# Fitting a minibinder to a bacterial response regulator

A phenylalanine offers its aromatic ring from a helix of our target, a response regulator from a Pseudomonadota bacterium. Around it lie other nonpolar side chains, mixed with charged ones.

The target sequence, possibly a single domain of the protein: MFEVKDNEGDKMMPSYRSVSSVPKLSIAYSSSSSRRPHNQRRLSALIVDDAPENLFLLSKILATRGIRVELAVDGAEAIQKALAGHHDFILMDMEMPVIDGYDSTKILRENGYDRPIIALTAHRQPKDHKKILAAGCVAHLTKPIDFELLFRTISKWTDVDVKDRIDLG

The starting design, a 63-residue minibinder: MTRAERIAILRARLEDLLAKSDFSEKFKADRREAVARITTDEGVELWETAVGFMREEYDRLNQ

In silico complex, binder last:
Amino acid sequence: MFEVKDNEGDKMMPSYRSVSSVPKLSIAYSSSSSRRPHNQRRLSALIVDDAPENLFLLSKILATRGIRVELAVDGAEAIQKALAGHHDFILMDMEMPVIDGYDSTKILRENGYDRPIIALTAHRQPKDHKKILAAGCVAHLTKPIDFELLFRTISKWTDVDVKDRIDLG
Amino acid sequence: MTRAERIAILRARLEDLLAKSDFSEKFKADRREAVARITTDEGVELWETAVGFMREEYDRLNQ
């Protein structure tokens, strides 16, 4: 159904008003490259990492592009906040103690979380890529994080251009 | 000022900050590697900003 989760939260769409009589798939989660949703609100991210310095730096860098951030220090907190919140995407550290990012992602997908999860990992082997996709991530970034690539990846998976700084502050 | 000159200044500022700070050795190593990989003007600007944030946090923690 769905399409798409559209960026606009609780309006579960399509069945609300469709001129075409087929429900939307249609809209299905569609991010046509020639068509963009209007971005009338700040993107919201959940950042998950067990190292406070990483959380701090990522949160500050994302804020320079107007992204609101919420933080989680482990997989359990990540699951709770993702299922309770309204984030547009998650940055998920894959190497965490106890509940790692792979298990966290699988649990989120099993519980119906359908928004982008972007993996952050120290590993670059081809087998790691397959494992990341199999867990339910849409992309991954290798540590140390290239901030320019980070913003391009966010733009791709949220269909919002966040590459330009919005505060000169 | 050339990109290479900006990167040299950025590395020097990063090393000064890391020498004074209590960041973990893993965090320090990751920051050094990331700056070493910069190849664009946008990358330089992002890392100048990031080092600025790191310095502000260091200053806040050491008041």

Every structure and binding effect here is computed; none is measured.

That phenylalanine is target Phe147, and the starting binder meets it with Leu46 and Trp47 of helix 3. The same helix continues across target Ile61, Leu57 and Phe56, while binder helix 2 reaches target Pro144 and Glu53. Each mutant is made from the incumbent, the best binder so far, and compared with it. Substitutions carry forward only when a mutant becomes the incumbent.

## The edges of the interface

Q: Is E42Q+E45D+E57F likely to strengthen binding?

A: No, it probably weakens it greatly. These helix 3 glutamates originally lie against target Glu148, graze target Arg165 and rest on target Phe56, respectively. A ring at position 57 might seem a natural partner for that phenylalanine, but the mutant has no reliable placement on the target, and we cannot single out a cause.

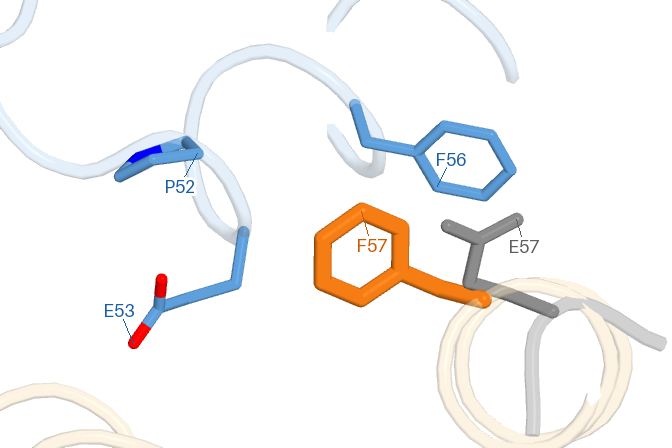
E57F beside target Pro52, Glu53 and Phe56, with the old side chain gray, the new one orange and target residues blue. The close-ups each come from a single predicted structure, whose polar contacts are dashed; the discussion ignores those that don't recur across predictions.

Q: Is S24A+E33D+A34G predicted to strengthen or weaken binding?

A: It is predicted to weaken it sharply. Binder Ser24, in a loop, makes a backbone hydrogen bond to target Glu53, while binder Glu33 and Ala34 cover target Pro144. The mutant finds no convincing fit. Shorter side chains may uncover the proline, and glycine may loosen helix 2.

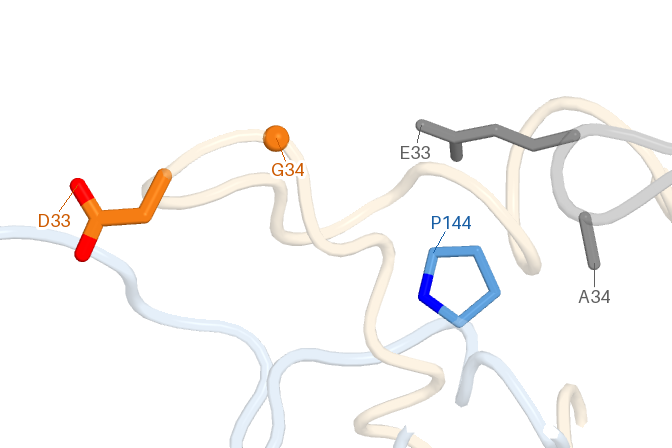
E33D+A34G near target Pro144, with the mutant overlaid on the earlier design's pose.

## Along the face of helix 3

Q: Is it fair to say that L46D outperforms the incumbent in predicted binding?

A: No, it falls far short. Binder Leu46 nestles against target Phe147, Glu148 and Phe151; with aspartate, no dependable complex emerges. Burying a carboxylate against aromatic rings and beside another acid is probably too costly.

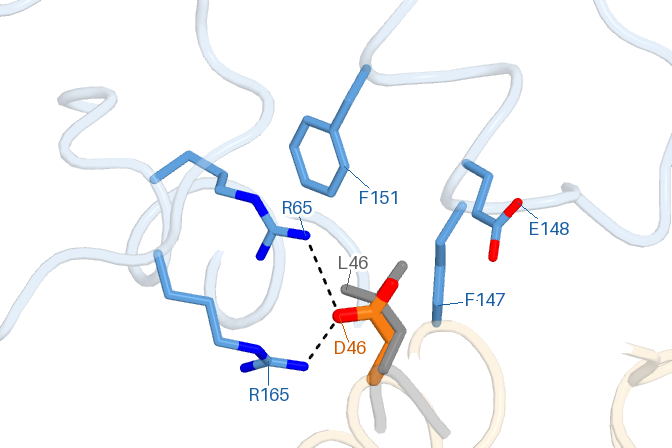
L46D among target Arg65, Phe147, Glu148, Phe151 and Arg165.

Q: Would swapping the incumbent for F53Q improve our hit?

A: No, the prediction is a major setback. Binder Phe53 spreads across target Phe56, Lys60, Ile61 and Thr64. Glutamine leaves the binder's placement uncertain, presumably because a flexible amide cannot replace a broad nonpolar face.

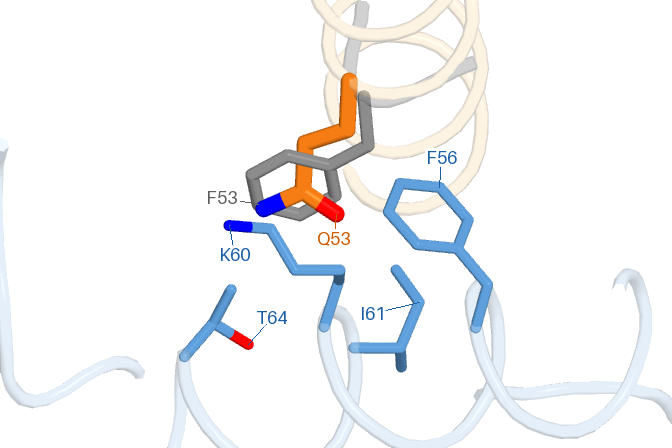
F53Q overlaid on the earlier pose, with target Phe56, Lys60, Ile61 and Thr64.

Q: Does A50Y hold onto the target as well as the incumbent?

A: No, it is expected to hold on far less well. Binder Ala50 touches target Ile61 with just a methyl group to offer. The tyrosine mutant has no credible docking, which suggests that its ring props the surfaces apart.

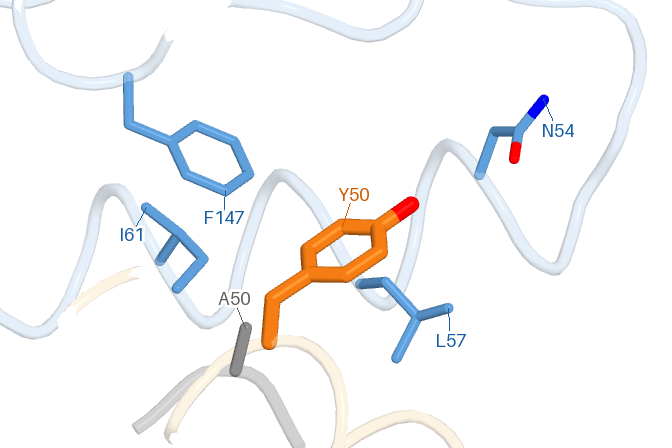
A50Y among target Asn54, Leu57, Ile61 and Phe147.

Q: If the binder carried E42V, would its binding get stronger?

A: No, predicted binding stays about the same, and the incumbent stands. Binder Glu42 sits against target Glu148, acid beside acid. Valine keeps the contact without the charge, so that apparent repulsion may cost little.

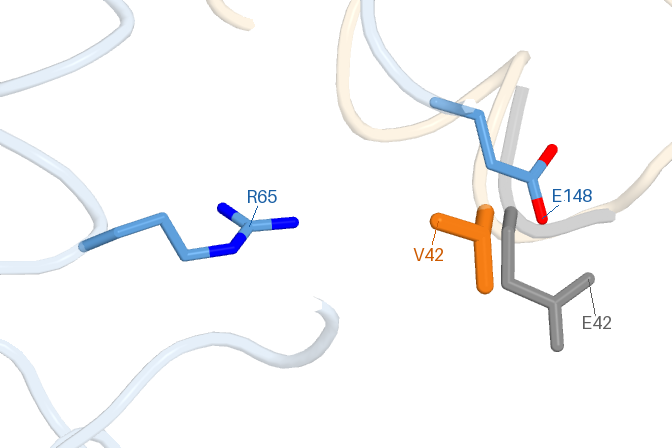
E42V beside target Arg65 and Glu148.

Q: Is L46M likely to tighten binding?

A: No, it probably loosens it considerably. Methionine still reaches target Phe147 and Phe151 but loses leucine's contact with target Glu148. Elsewhere, binder Phe27 gains a contact with target Asn54. Being nonpolar seems insufficient at position 46; leucine's branched shape may matter too.

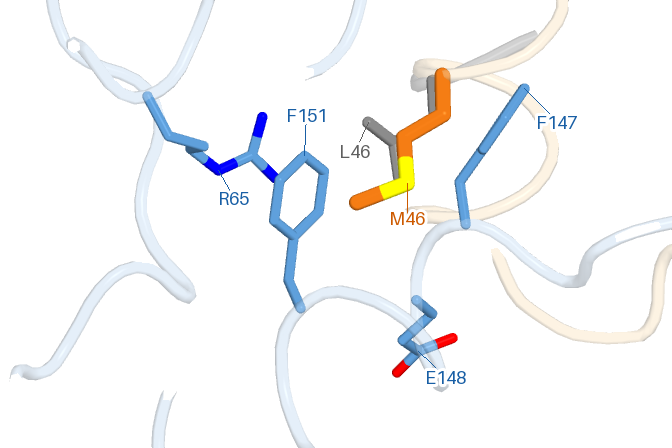
L46M among target Arg65, Phe147, Glu148 and Phe151.

Q: Should we expect F23W+R37N+F53N to strengthen or weaken binding?

A: Expect much weaker binding. In the incumbent, binder Phe23 leans on target Glu53 and binder Arg37 approaches the like-charged target Arg124. The mutant cannot be placed with confidence. Losing the binder's Phe53 ring is a plausible cause, given F53Q, though the other substitutions may contribute.

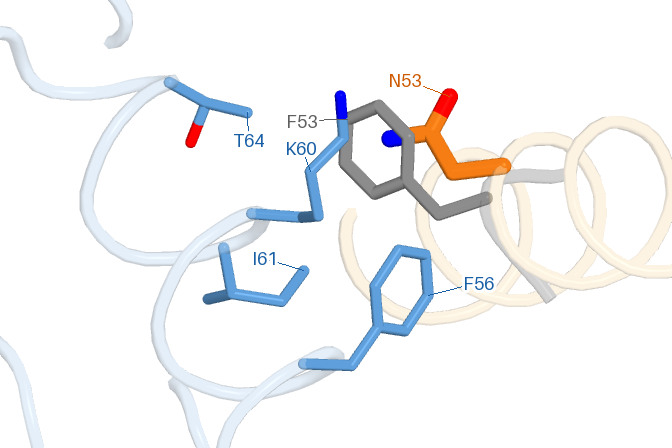
F53N overlaid on the earlier pose, with target Phe56, Lys60, Ile61 and Thr64.

Q: Can we say that E42K outperforms the incumbent?

A: No, it is predicted to underperform badly. Reversing the charge beside target Glu148 looks attractive, yet no well-defined complex results. Target Arg65 and Lys163 are also nearby and may repel lysine, which would fit the tolerance of neutral valine.

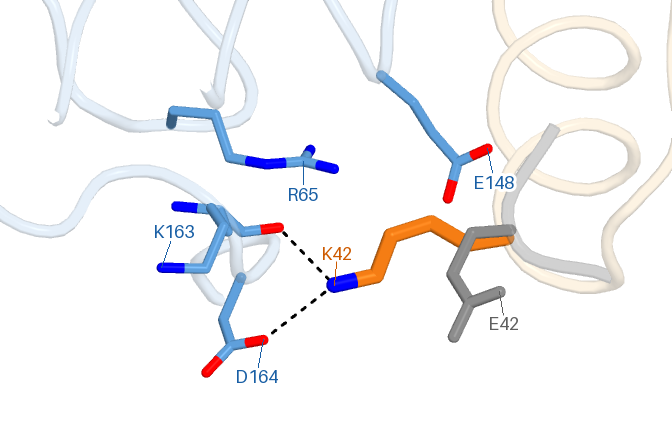
E42K among target Arg65, Glu148, Lys163 and Asp164.

## The periphery and the loops

Q: Would trading the incumbent for L61K improve our hit?

A: Yes, it is a predicted improvement and becomes the incumbent. Neither leucine nor lysine at this position, late in binder helix 3, touches the target steadily, although binder Phe27 gains a contact with target Leu57. Lysine may suit a solvent-facing position, but direct contacts do not explain the gain.

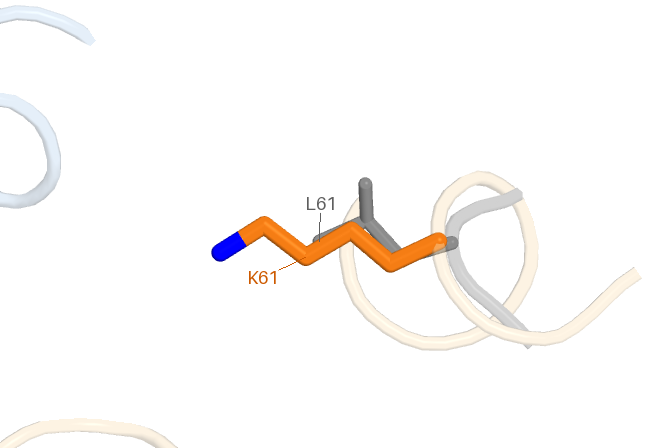
L61K, with no target residue near enough to draw.

Q: Does F23W+R37K+R55E hold onto the target as well as the incumbent?

A: Yes, and better in the prediction, so all three join L61K. Binder Trp23 keeps the loop's contact with target Glu53 using a larger ring. Binder Lys37 makes no steady contact, ending the close approach to target Arg124, and binder position 55 makes none before or after. Binder Ser24 loses a hydrogen bond to target Glu53. Broader packing or less repulsion could help, but the credit cannot be divided.

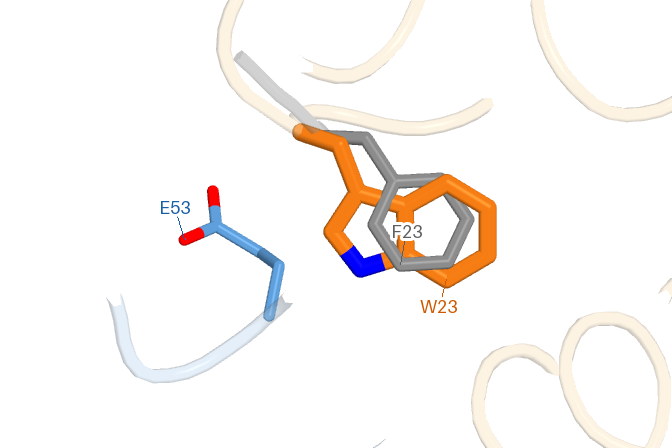
F23W beside target Glu53.

## Around target Pro144 and Phe147

Q: If the binder carried R31I+T40Y+L46Y, would it bind more strongly?

A: No, modelled binding weakens drastically. In the incumbent, binder Arg31 lies on target Leu57, and binder Thr40 hydrogen-bonds to target Glu148. The mutant has no trustworthy bound arrangement. Tyrosine may crowd the space that binder Leu46 fills, but any of the three substitutions could do harm.

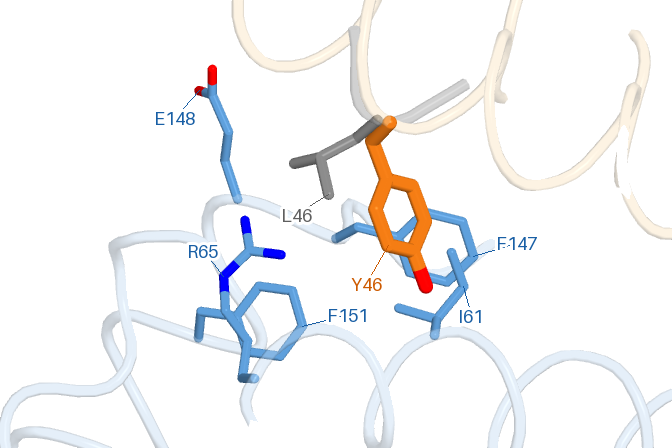
L46Y overlaid on the earlier pose, with target Ile61, Arg65, Phe147, Glu148 and Phe151.

Q: Is D30K likely to strengthen binding?

A: No, it probably weakens it severely. Both side chains touch target Pro144 from binder helix 2, so packing does not explain the loss. Repulsion from nearby target Lys143 is one possibility.

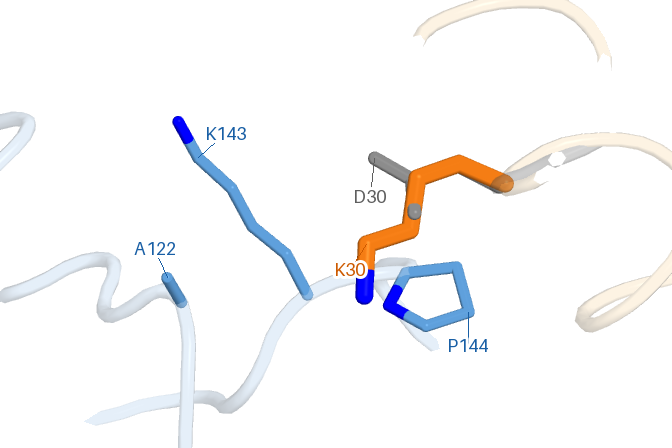
D30K near target Ala122, Lys143 and Pro144.

Q: Is W47E predicted to strengthen or weaken binding?

A: It is predicted to strengthen it, and this mutant becomes the incumbent. Glutamate rests on target Phe147, as tryptophan does. Binder Arg31 now reaches that ring too, and binder Ser24 regains its hydrogen bond to target Glu53, while binder Ala50 parts from target Ile61. Removing the bulky indole may let helix 2 settle closer.

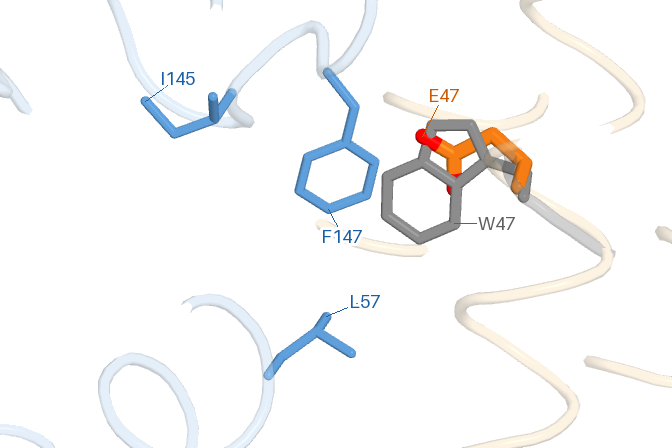
W47E beside target Leu57, Ile145 and Phe147.

Q: Is it fair to say that E33L+E47R+E57I outperforms the incumbent?

A: No, its computed binding is far poorer. The three positions keep their respective contacts with target Pro144, Phe147 and Phe56, and binder Arg47 adds a hydrogen bond to the backbone of target Ile145. However, binder Ser24 loses its hydrogen bonding to target Glu53, and binder Asp30 leaves target Pro144. These losses may outweigh the new bond, though we cannot trace them to one substitution.

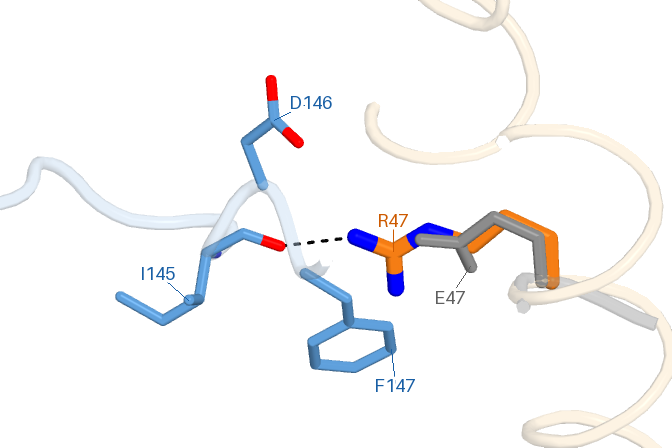
E47R beside target Ile145, Asp146 and Phe147.

## The target helix from Phe56 to Arg65

Q: Would replacing the incumbent with K26E+E42H+F53T improve our hit?

A: No, it is a large predicted setback. Binder Thr53 reaches only target Lys60, giving up target Ile61 and Thr64. Binder Glu42, which in this incumbent forms a salt bridge with target Arg65, gives way to a histidine that hydrogen-bonds there. Binder position 26 has no lasting contact either way. Losing the ring again looks costly, although its effect is not isolated.

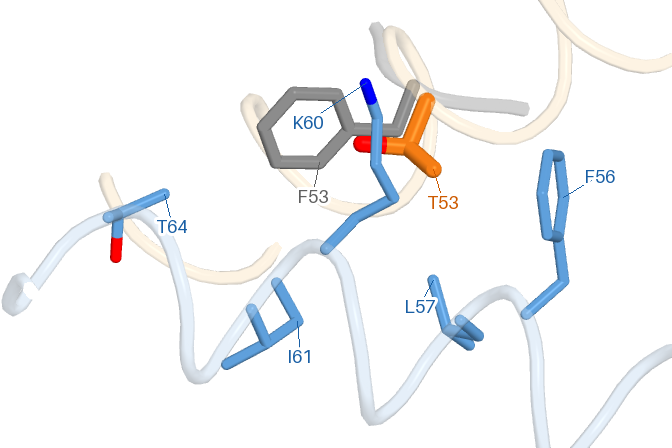
F53T among target Phe56, Leu57, Lys60, Ile61 and Thr64.

Q: Does E57S hold onto the target as well as the incumbent?

A: Yes, about as well by prediction, so the incumbent stays. Serine still touches target Phe56, although binder Ser24 loses a hydrogen bond to target Glu53. Glutamate's length and charge seem dispensable here.

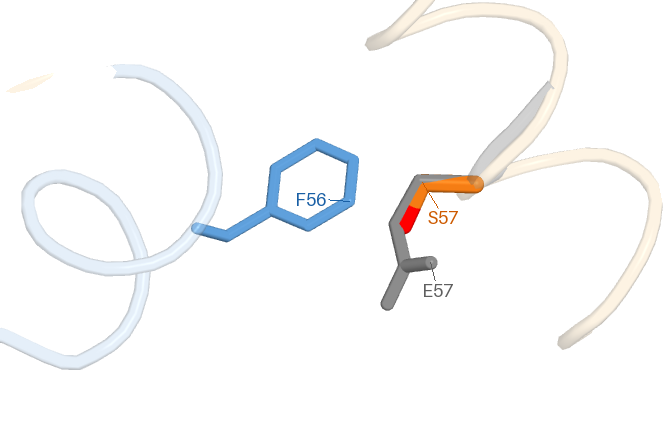
E57S beside target Phe56.

## The whole interface

The best design carries F23W+R37K+W47E+R55E+L61K. It is predicted to bind far better than the start, with a confidently modelled interface.

Its sequence: MTRAERIAILRARLEDLLAKSDWSEKFKADRREAVAKITTDEGVELEETAVGFMEEEYDRKNQ

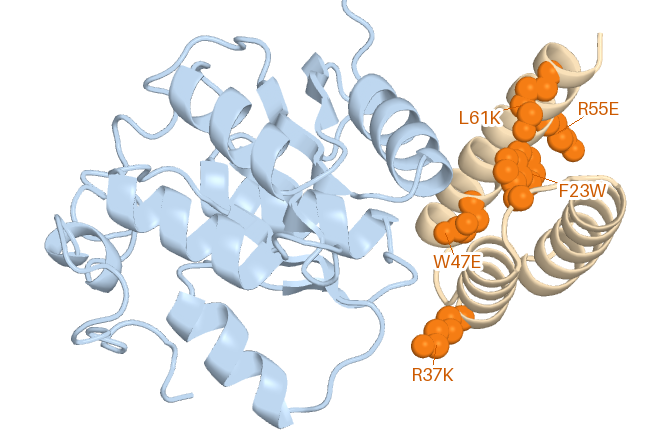
The final complex, with the target pale blue, the binder pale orange and side chains that differ from the start as orange spheres.

The predictions favor a closely fitted nonpolar face on binder helix 3: leucine at 46 against target Phe147, Glu148 and Phe151, phenylalanine at 53 across target Lys60, Ile61 and Thr64, and a small alanine at 50, which joins binder Met54 on target Leu57. At binder position 47 they prefer glutamate to tryptophan, with binder Arg31 sharing target Phe147.

Around this core, the favored design sets binder Trp23, Ser24 and Phe27 against target Glu53, binder Asp30 against target Pro144, and binder Thr40 in a hydrogen bond with target Glu148. Binder position 42 accepts glutamate or valine, 57 accepts glutamate or serine, and 61, outside the interface, does better with lysine than leucine. The predictions argue against giving the binder lysine at 30 or 42, a bulky ring at 50, a polar replacement at 53, or even as mild a substitution as methionine at 46.